Designing a minibinder against a DUF427 domain-containing protein

The target is a DUF427 domain-containing protein from Mycobacteriales, and the site poses a problem of mixed chemistry. Aromatic rings and prolines offer surfaces for nonpolar packing, but acidic and basic side chains lie right beside them. A binder has to cover the rings while finding partners for the charges or leaving them in water. Our candidate is a helical minibinder of 70 residues.

Target sequence: MTPGHSSGRPVHLPTAEYPITVTRTGRQVTVRIGGEIIADTADALTLAEGDRPAVQYIPLADVKRDLLTRTATTSYCPFKGDAAYYTVTTSAGQTVADAIWTYEEPFPAVAAIAGHVAFYPDKAEISQQDSGA

Starting binder sequence: QLSPLERYEAEYARRRRAMPRLVARLLRRGFRPTASDIGRFADAIFGRIDPDMRARIAQEVLAELKRRLQ

Backbone model:
Amino acid sequence: MTPGHSSGRPVHLPTAEYPITVTRTGRQVTVRIGGEIIADTADALTLAEGDRPAVQYIPLADVKRDLLTRTATTSYCPFKGDAAYYTVTTSAGQTVADAIWTYEEPFPAVAAIAGHVAFYPDKAEISQQDSGA
Amino acid sequence: QLSPLERYEAEYARRRRAMPRLVARLLRRGFRPTASDIGRFADAIFGRIDPDMRARIAQEVLAELKRRLQ
């Protein structure tokens, strides 16, 4: 048995001691890999949990999906559910393995992130800027 | 006696501390780790754990690396 985050599969609900919120980011979010824009959206969601820095969740519809390959990689979060992964292959041919995660069937407490993906900041450049008008 | 949430938090706190220490050691030895290097170290140290947590730790380490290299 591999050591794994899914063994014994605990499920946790957010509490006052560990709150989770999902709100609209309200700013333009742009993601680059190797200088290429992979995603650009005004519709990102900000997920905050506990006292930790927020994570940007980006609508899959706003990602260059033809550059994505869903992989066999999985992981588990007891608050959010099973994560699936995509590898990105840029137009220039750069392959960045499992750069993207997504909760395809998120637990009810974070249901709003369904249909959204997030990027690792060590594998992609994520920036935000004020929306123009 | 730690609750399941407290054990979860303690494990992440331990791993969170390990990454900056590794990076600091590398910098003192004259290495200049890239974001790709940080990602490889994070994958090796954390494995396939909660991706939100891995991303947050990597973000903190990259910000610290930028400050130290200025």

All structures and effects described here are computed, not measured, and come from predicted complexes evaluated at the interface.

In the starting model, helix 1 of the binder lies against target H12, Y18, P78 and F79. Helix 2 pairs binder D43 with target K123, and a loop leads into helix 3, which runs across target W101 and Y120 toward D122. Each step mutates the current lead, the best design so far, and is compared with it.

Step 1. R48L+P51V changes the binder's loop and the start of helix 3. R48 rests against target T73, and P51 against the rings of target W101 and Y120. The predicted verdict on R48L+P51V is greatly reduced binding. No reliable bound structure emerges, so there are no new contacts to inspect. Proline suits both the start of a helix and an aromatic neighbor, which makes its loss a plausible cause, but the pair does not separate the two mutations. The starting design remains the lead.

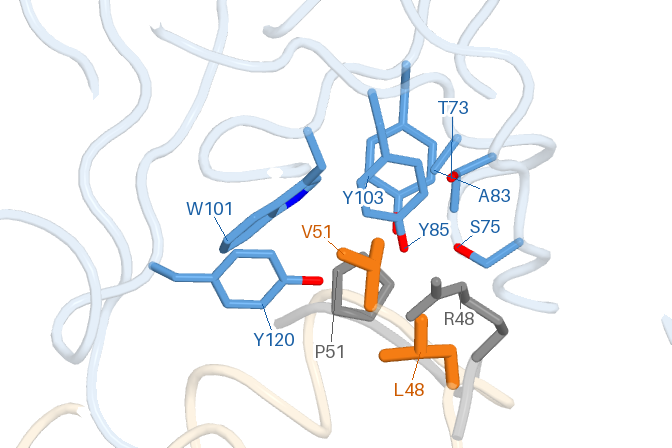
R48L+P51V near target T73, W101 and Y120, with old side chains in gray, new ones in orange and target residues in blue. Only one of the repeated predictions is pictured each time, with dashes for its possible hydrogen bonds; the discussion ignores those that don't recur across predictions.

Step 2. In D50N+A55G, binder D50 is a loop residue touching target C77, and A55 sets its methyl group against target W101 and Y120. The pair is predicted to render the binder much less potent at binding the target. The complex cannot be modelled with confidence. Glycine removes the methyl group and tends to weaken a helix, while asparagine removes a charge that may stabilize the start of helix 3. Either could be responsible, and neither is kept.

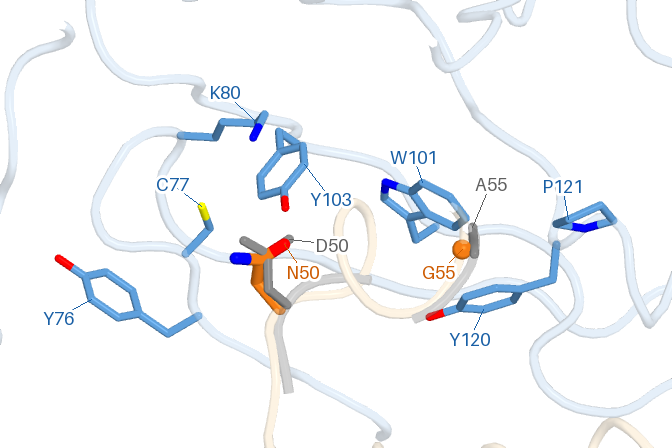
D50N+A55G with target C77, W101 and Y120.

Step 3. R54H alters a helix 3 arginine that lies along target Y120 and forms a salt bridge with target D122, although it also comes near the like charge of target K123. In the presence of R54H, predicted binding appears sharply diminished. The binder has no dependable placement. Histidine is shorter and mostly uncharged at neutral pH, so it probably cannot both cover the ring and pair with the aspartate. R54 stays.

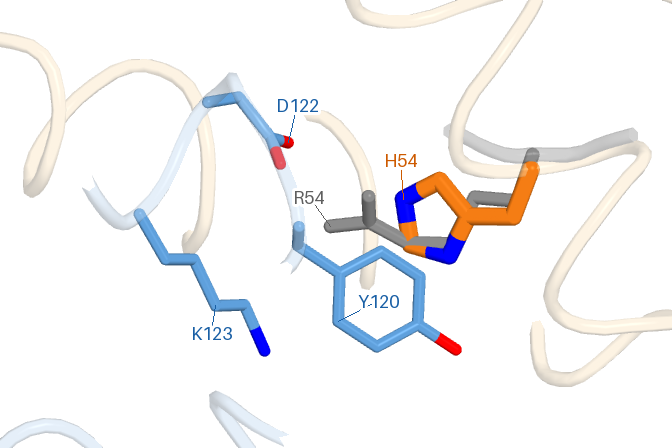
R54H beside target Y120, D122 and K123.

Step 4. S36F+D52I introduces two hydrophobic side chains. Binder S36, in helix 2, only grazes target D122. Binder D52, in helix 3, hydrogen-bonds to target Y57 and Y103, touches W101 and forms a salt bridge with K80, with the like-charged target E49 nearby. For binding to the target, S36F+D52I is predicted to be strongly detrimental. No trustworthy complex results. Isoleucine can supply none of the aspartate's polar interactions, a likely explanation, though the bulky phenylalanine may contribute. The lead is unchanged.

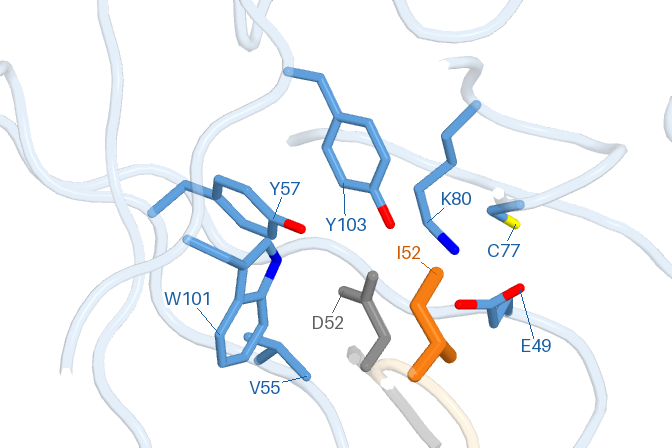
D52I, with the variant laid onto the earlier design's pose, among target Y57, K80, W101 and Y103.

Step 5. R56N shortens a side chain in helix 3. Binder R56 contacts target E49, R52, P53 and V55, making a salt bridge with E49 and a hydrogen bond to the P53 backbone, and it sits near the positive target K80. The predicted verdict on R56N is improved binding. N56 retains contact with target R52 and P53. Elsewhere, binder R16 gains a salt bridge with target D51, while binder D43 loses its bridge to target K123. Perhaps a small neutral amide fits between target R52 and K80 more comfortably than another positive charge, even at the cost of the E49 pairing. This variant becomes the current lead.

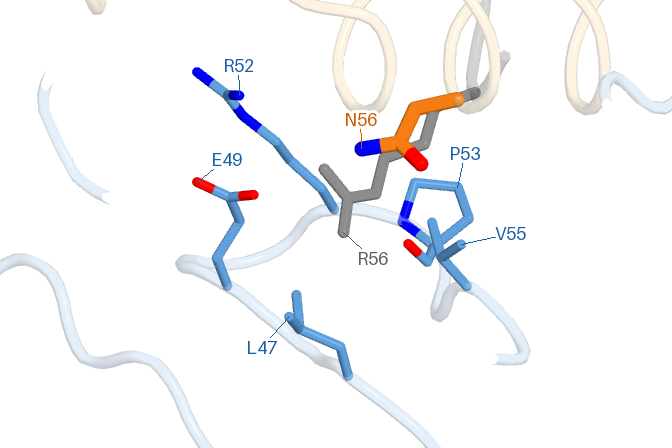
R56N near target E49, R52, P53 and V55.

Step 6. R15L replaces a helix 1 residue that has no consistent contact with the target. It is predicted to render the binder neither appreciably more nor less potent. Leucine also stays clear of the target. The salt bridge between binder R16 and target D51 disappears, which suggests that this bridge was not the main source of the gain in step 5. R15L is not carried forward.

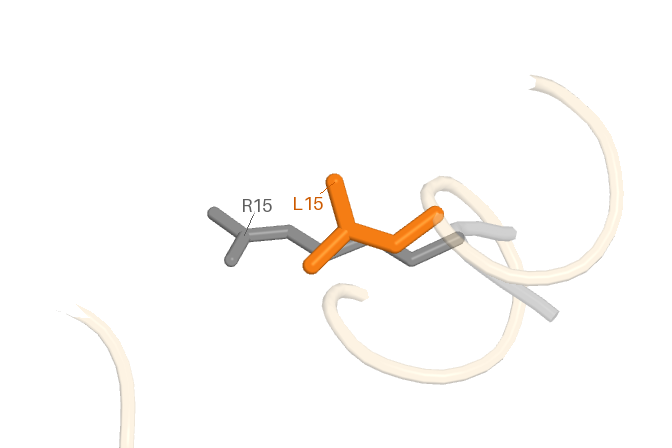
R15L, with no target residue close enough to be drawn.

Step 7. R48E reverses the charge of a binder loop residue that, in the current lead, touches target S75. In the presence of R48E, modelled binding appears essentially unaffected. The glutamate makes no lasting contact, so the arginine's charge and packing seem to contribute little. This also shifts suspicion in step 1 toward P51V, although leucine was never tried alone. The lead keeps R48.

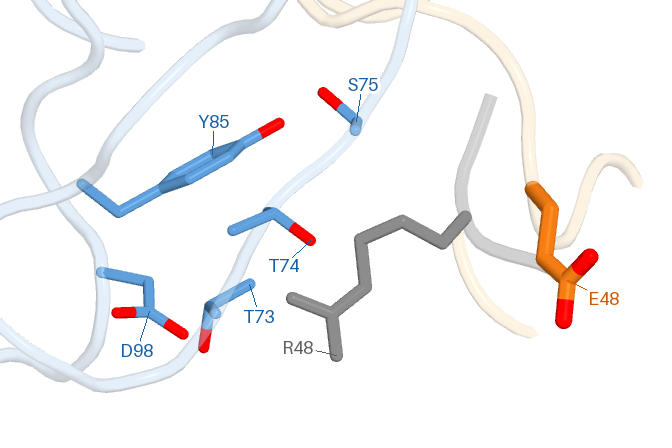
R48E near target T73, T74 and S75.

Step 8. P51I tests the binder's proline by itself. In the current lead it nestles among target A83, W101, Y103 and Y120. For binding to the target, P51I is predicted to be highly detrimental. The model offers no convincing bound arrangement. Isoleucine is just as nonpolar, so hydrophobicity alone seems insufficient. The pocket probably favors the compact ring, which also restrains the backbone where helix 3 begins. P51 is retained.

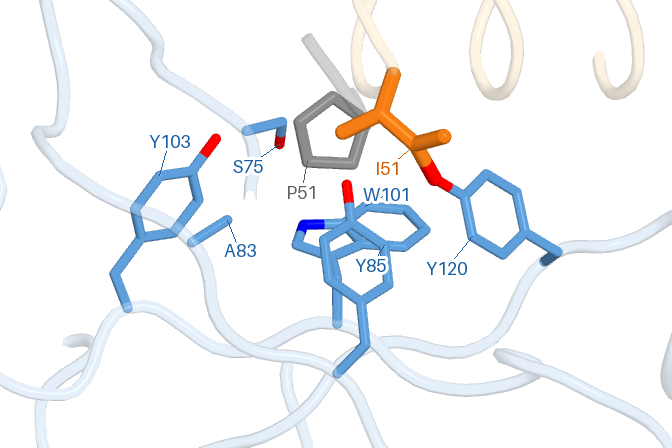
P51I among target A83, W101, Y103 and Y120.

Step 9. Y12H+A55I combines a change in helix 1, where binder Y12 leans on target R52, with one in helix 3, where A55 meets target W101 and Y120. The predicted verdict on the pair is severely reduced binding. Its position on the target is left uncertain. Isoleucine may be too large for the space against the rings, and histidine may be a poorer partner for arginine. Together with step 2, this hints that alanine is the size that fits, but both tests include a second mutation. The lead stands.

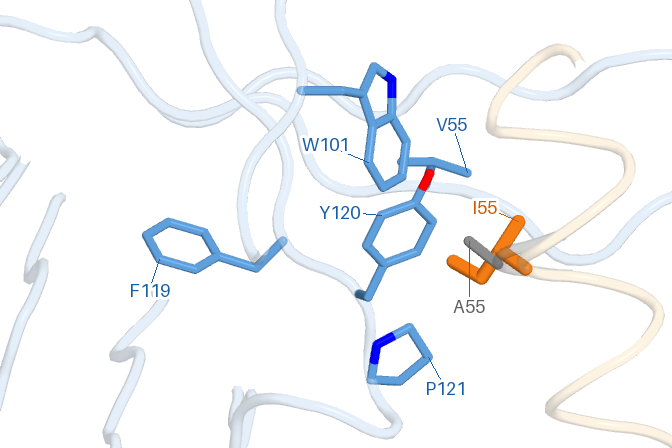
A55I beside target W101, Y120 and P121.

Step 10. P51D puts a carboxylate where the binder's proline contacts target A83, W101, Y103 and Y120. It is predicted to render the binder far less potent at binding the target. Again no well-defined complex forms in the model. Burying a charge among rings is costly, but since isoleucine also fares badly, the common explanation is more likely the loss of proline's shape and rigidity. P51D is discarded.

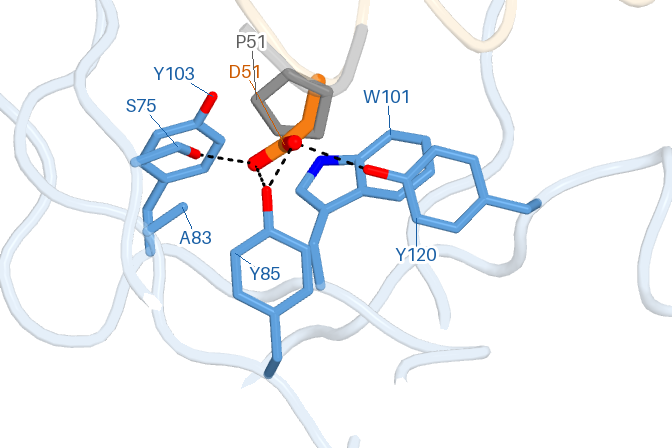
P51D with target A83, W101, Y103 and Y120.

Step 11. R48P+Q59Y changes the binder's loop, where R48 touches target S75, and helix 3, where Q59 touches target P53. In the presence of this pair, predicted binding appears greatly enhanced. Y59 spans target P53 and P121, while P48 only brushes target T73, T74 and S75. Binder I49 gains a backbone hydrogen bond to target S75, and binder I38 now contacts target D122. The bridge from binder D43 to target K123 returns, and that from binder R16 to target D51 is lost. An aromatic ring packs well on prolines, and P48 may hold the loop in a shape suited to backbone bonding, but this step cannot divide the credit. Both mutations enter the lead.

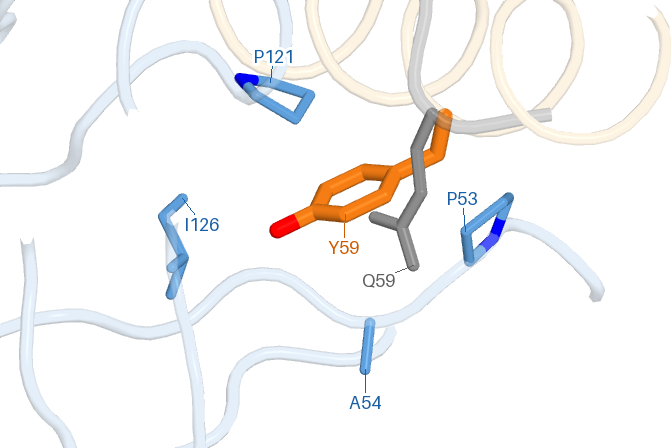
Q59Y with target P53, A54 and P121.

Step 12. R54Q+N56R moves an arginine along helix 3. Binder R54 lies on target Y120 and pairs with D122, while N56 touches target R52 and P53 and now hydrogen-bonds to the P53 backbone. For binding to the target, the pair is predicted to be very detrimental. No credible docking is obtained. The starting design had a bound structure with R56, whereas R54H alone lost it, so removing R54 is the likelier cause, though it is not isolated here. Neither mutation is adopted.

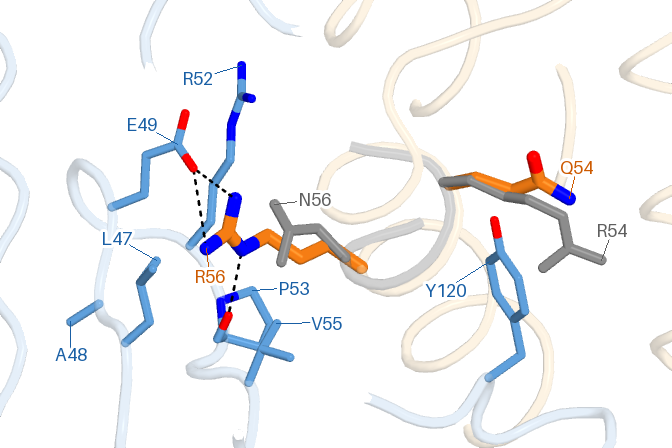
R54Q+N56R near target E49, R52, P53 and Y120.

Step 13. Y59S removes the binder ring that spans target P53 and P121. The predicted verdict on Y59S is reduced binding. Serine still touches P53 but no longer reaches P121, and binder A58 also loses contact with P121. Because P48 is present in both designs, this supports a contribution from the tyrosine itself, probably through covering both prolines. Y59 remains in the lead.

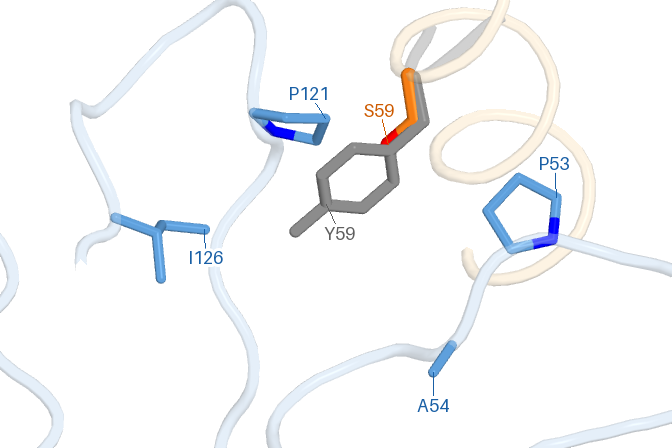
Y59S near target P53 and P121.

Step 14. P20F changes a helix 1 residue with no persistent target contact. It is predicted to render the binder more potent at binding the target. Phenylalanine makes no regular contact either, so the interface contacts do not explain the gain. Replacing a proline within a helix might steady the binder's own fold, but that is conjecture. P20F joins the lead.

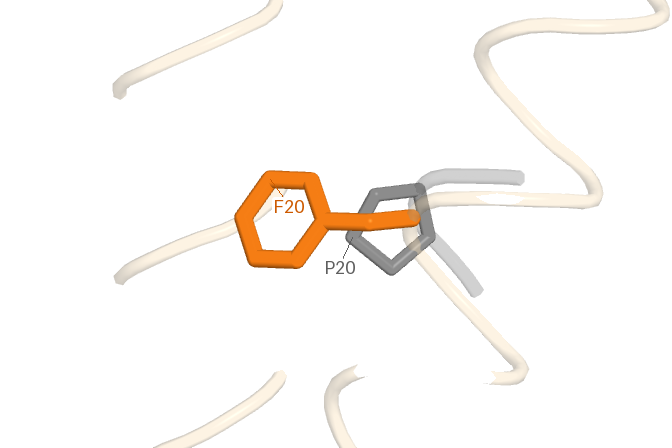
P20F, with no target residue near enough to be shown.

Step 15. E60K reverses the charge of a helix 3 residue that touches target P53. In the presence of E60K, computed binding appears about the same. Lysine makes the same contact, presumably through the hydrocarbon portion that both side chains share, so the sign of the charge seems to matter little. The lead keeps E60.

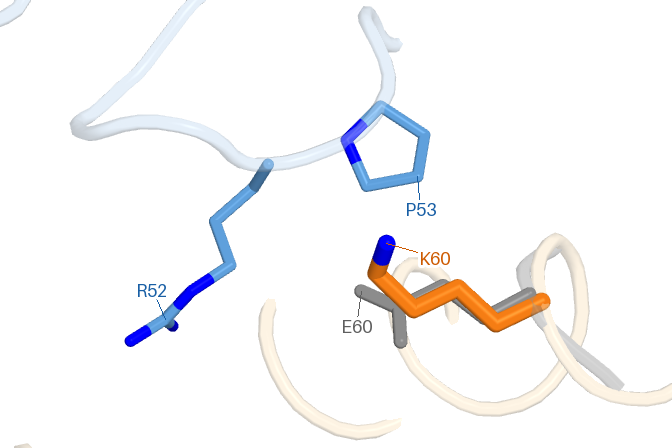
E60K beside target R52 and P53.

Step 16. In S36T+L62Y, binder S36 of helix 2 makes only glancing contact with target D122, and L62 of helix 3 rests on target P121 and D122. For binding to the target, the pair is predicted to be strongly detrimental. T36 gains a hydrogen bond to the target D122 backbone, but Y62 has no stable contact. Binder I38 also loses its packing on target D122, binder A58 on target P121, and binder D52 on target K80. These scattered losses suggest that the binder shifts, perhaps because tyrosine cannot fit where leucine did, although T36 may share the blame. Neither mutation is kept.

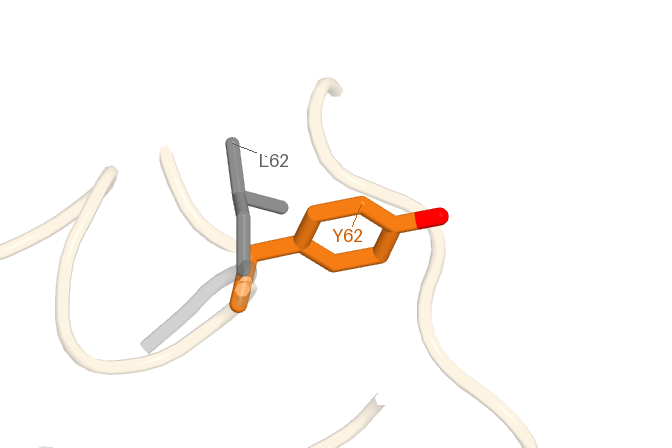
L62Y, with the old binder laid onto the new pose and no target residue close enough to be drawn.

The best design overall is the lead from step 14, which carries P20F+R48P+R56N+Q59Y. Its interface is modelled with confidence, and it is predicted to bind far better than the starting design.

Final binder sequence: QLSPLERYEAEYARRRRAMFRLVARLLRRGFRPTASDIGRFADAIFGPIDPDMRANIAYEVLAELKRRLQ

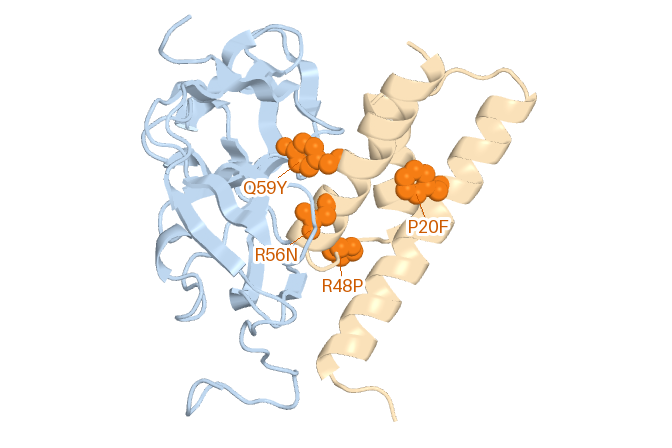
The whole final complex, with the target in pale blue, the binder in pale orange and side chains that differ from the start as orange spheres.

What does this target want? The predictions favor a closely fitted helix 3, with proline at binder position 51 among target W101, Y103 and Y120, and arginine at 54 reaching across target Y120 to D122. They favor asparagine over arginine at 56, and tyrosine at 59 to cover target P53 and P121. On the weaker evidence of paired mutations, they also favor keeping binder D50 beside target C77, D52 for target Y57, K80 and Y103, the small A55 against the rings, and L62 on target P121 and D122.

Around this core, the best model has binder I49 bonding through its backbone to target S75 and Y85, binder D43 paired with target K123, and binder Y8 and E9 engaging the patch formed by target Y18, P78, F79 and R52. Binder P48 and F20 belong to the favored design, though their roles remain unproven, while positions 15 and 60 tolerate the changes tried. The predictions argue against replacing binder P51 or R54, shrinking Y59, or adding hydrophobic bulk where a small or polar residue already fits.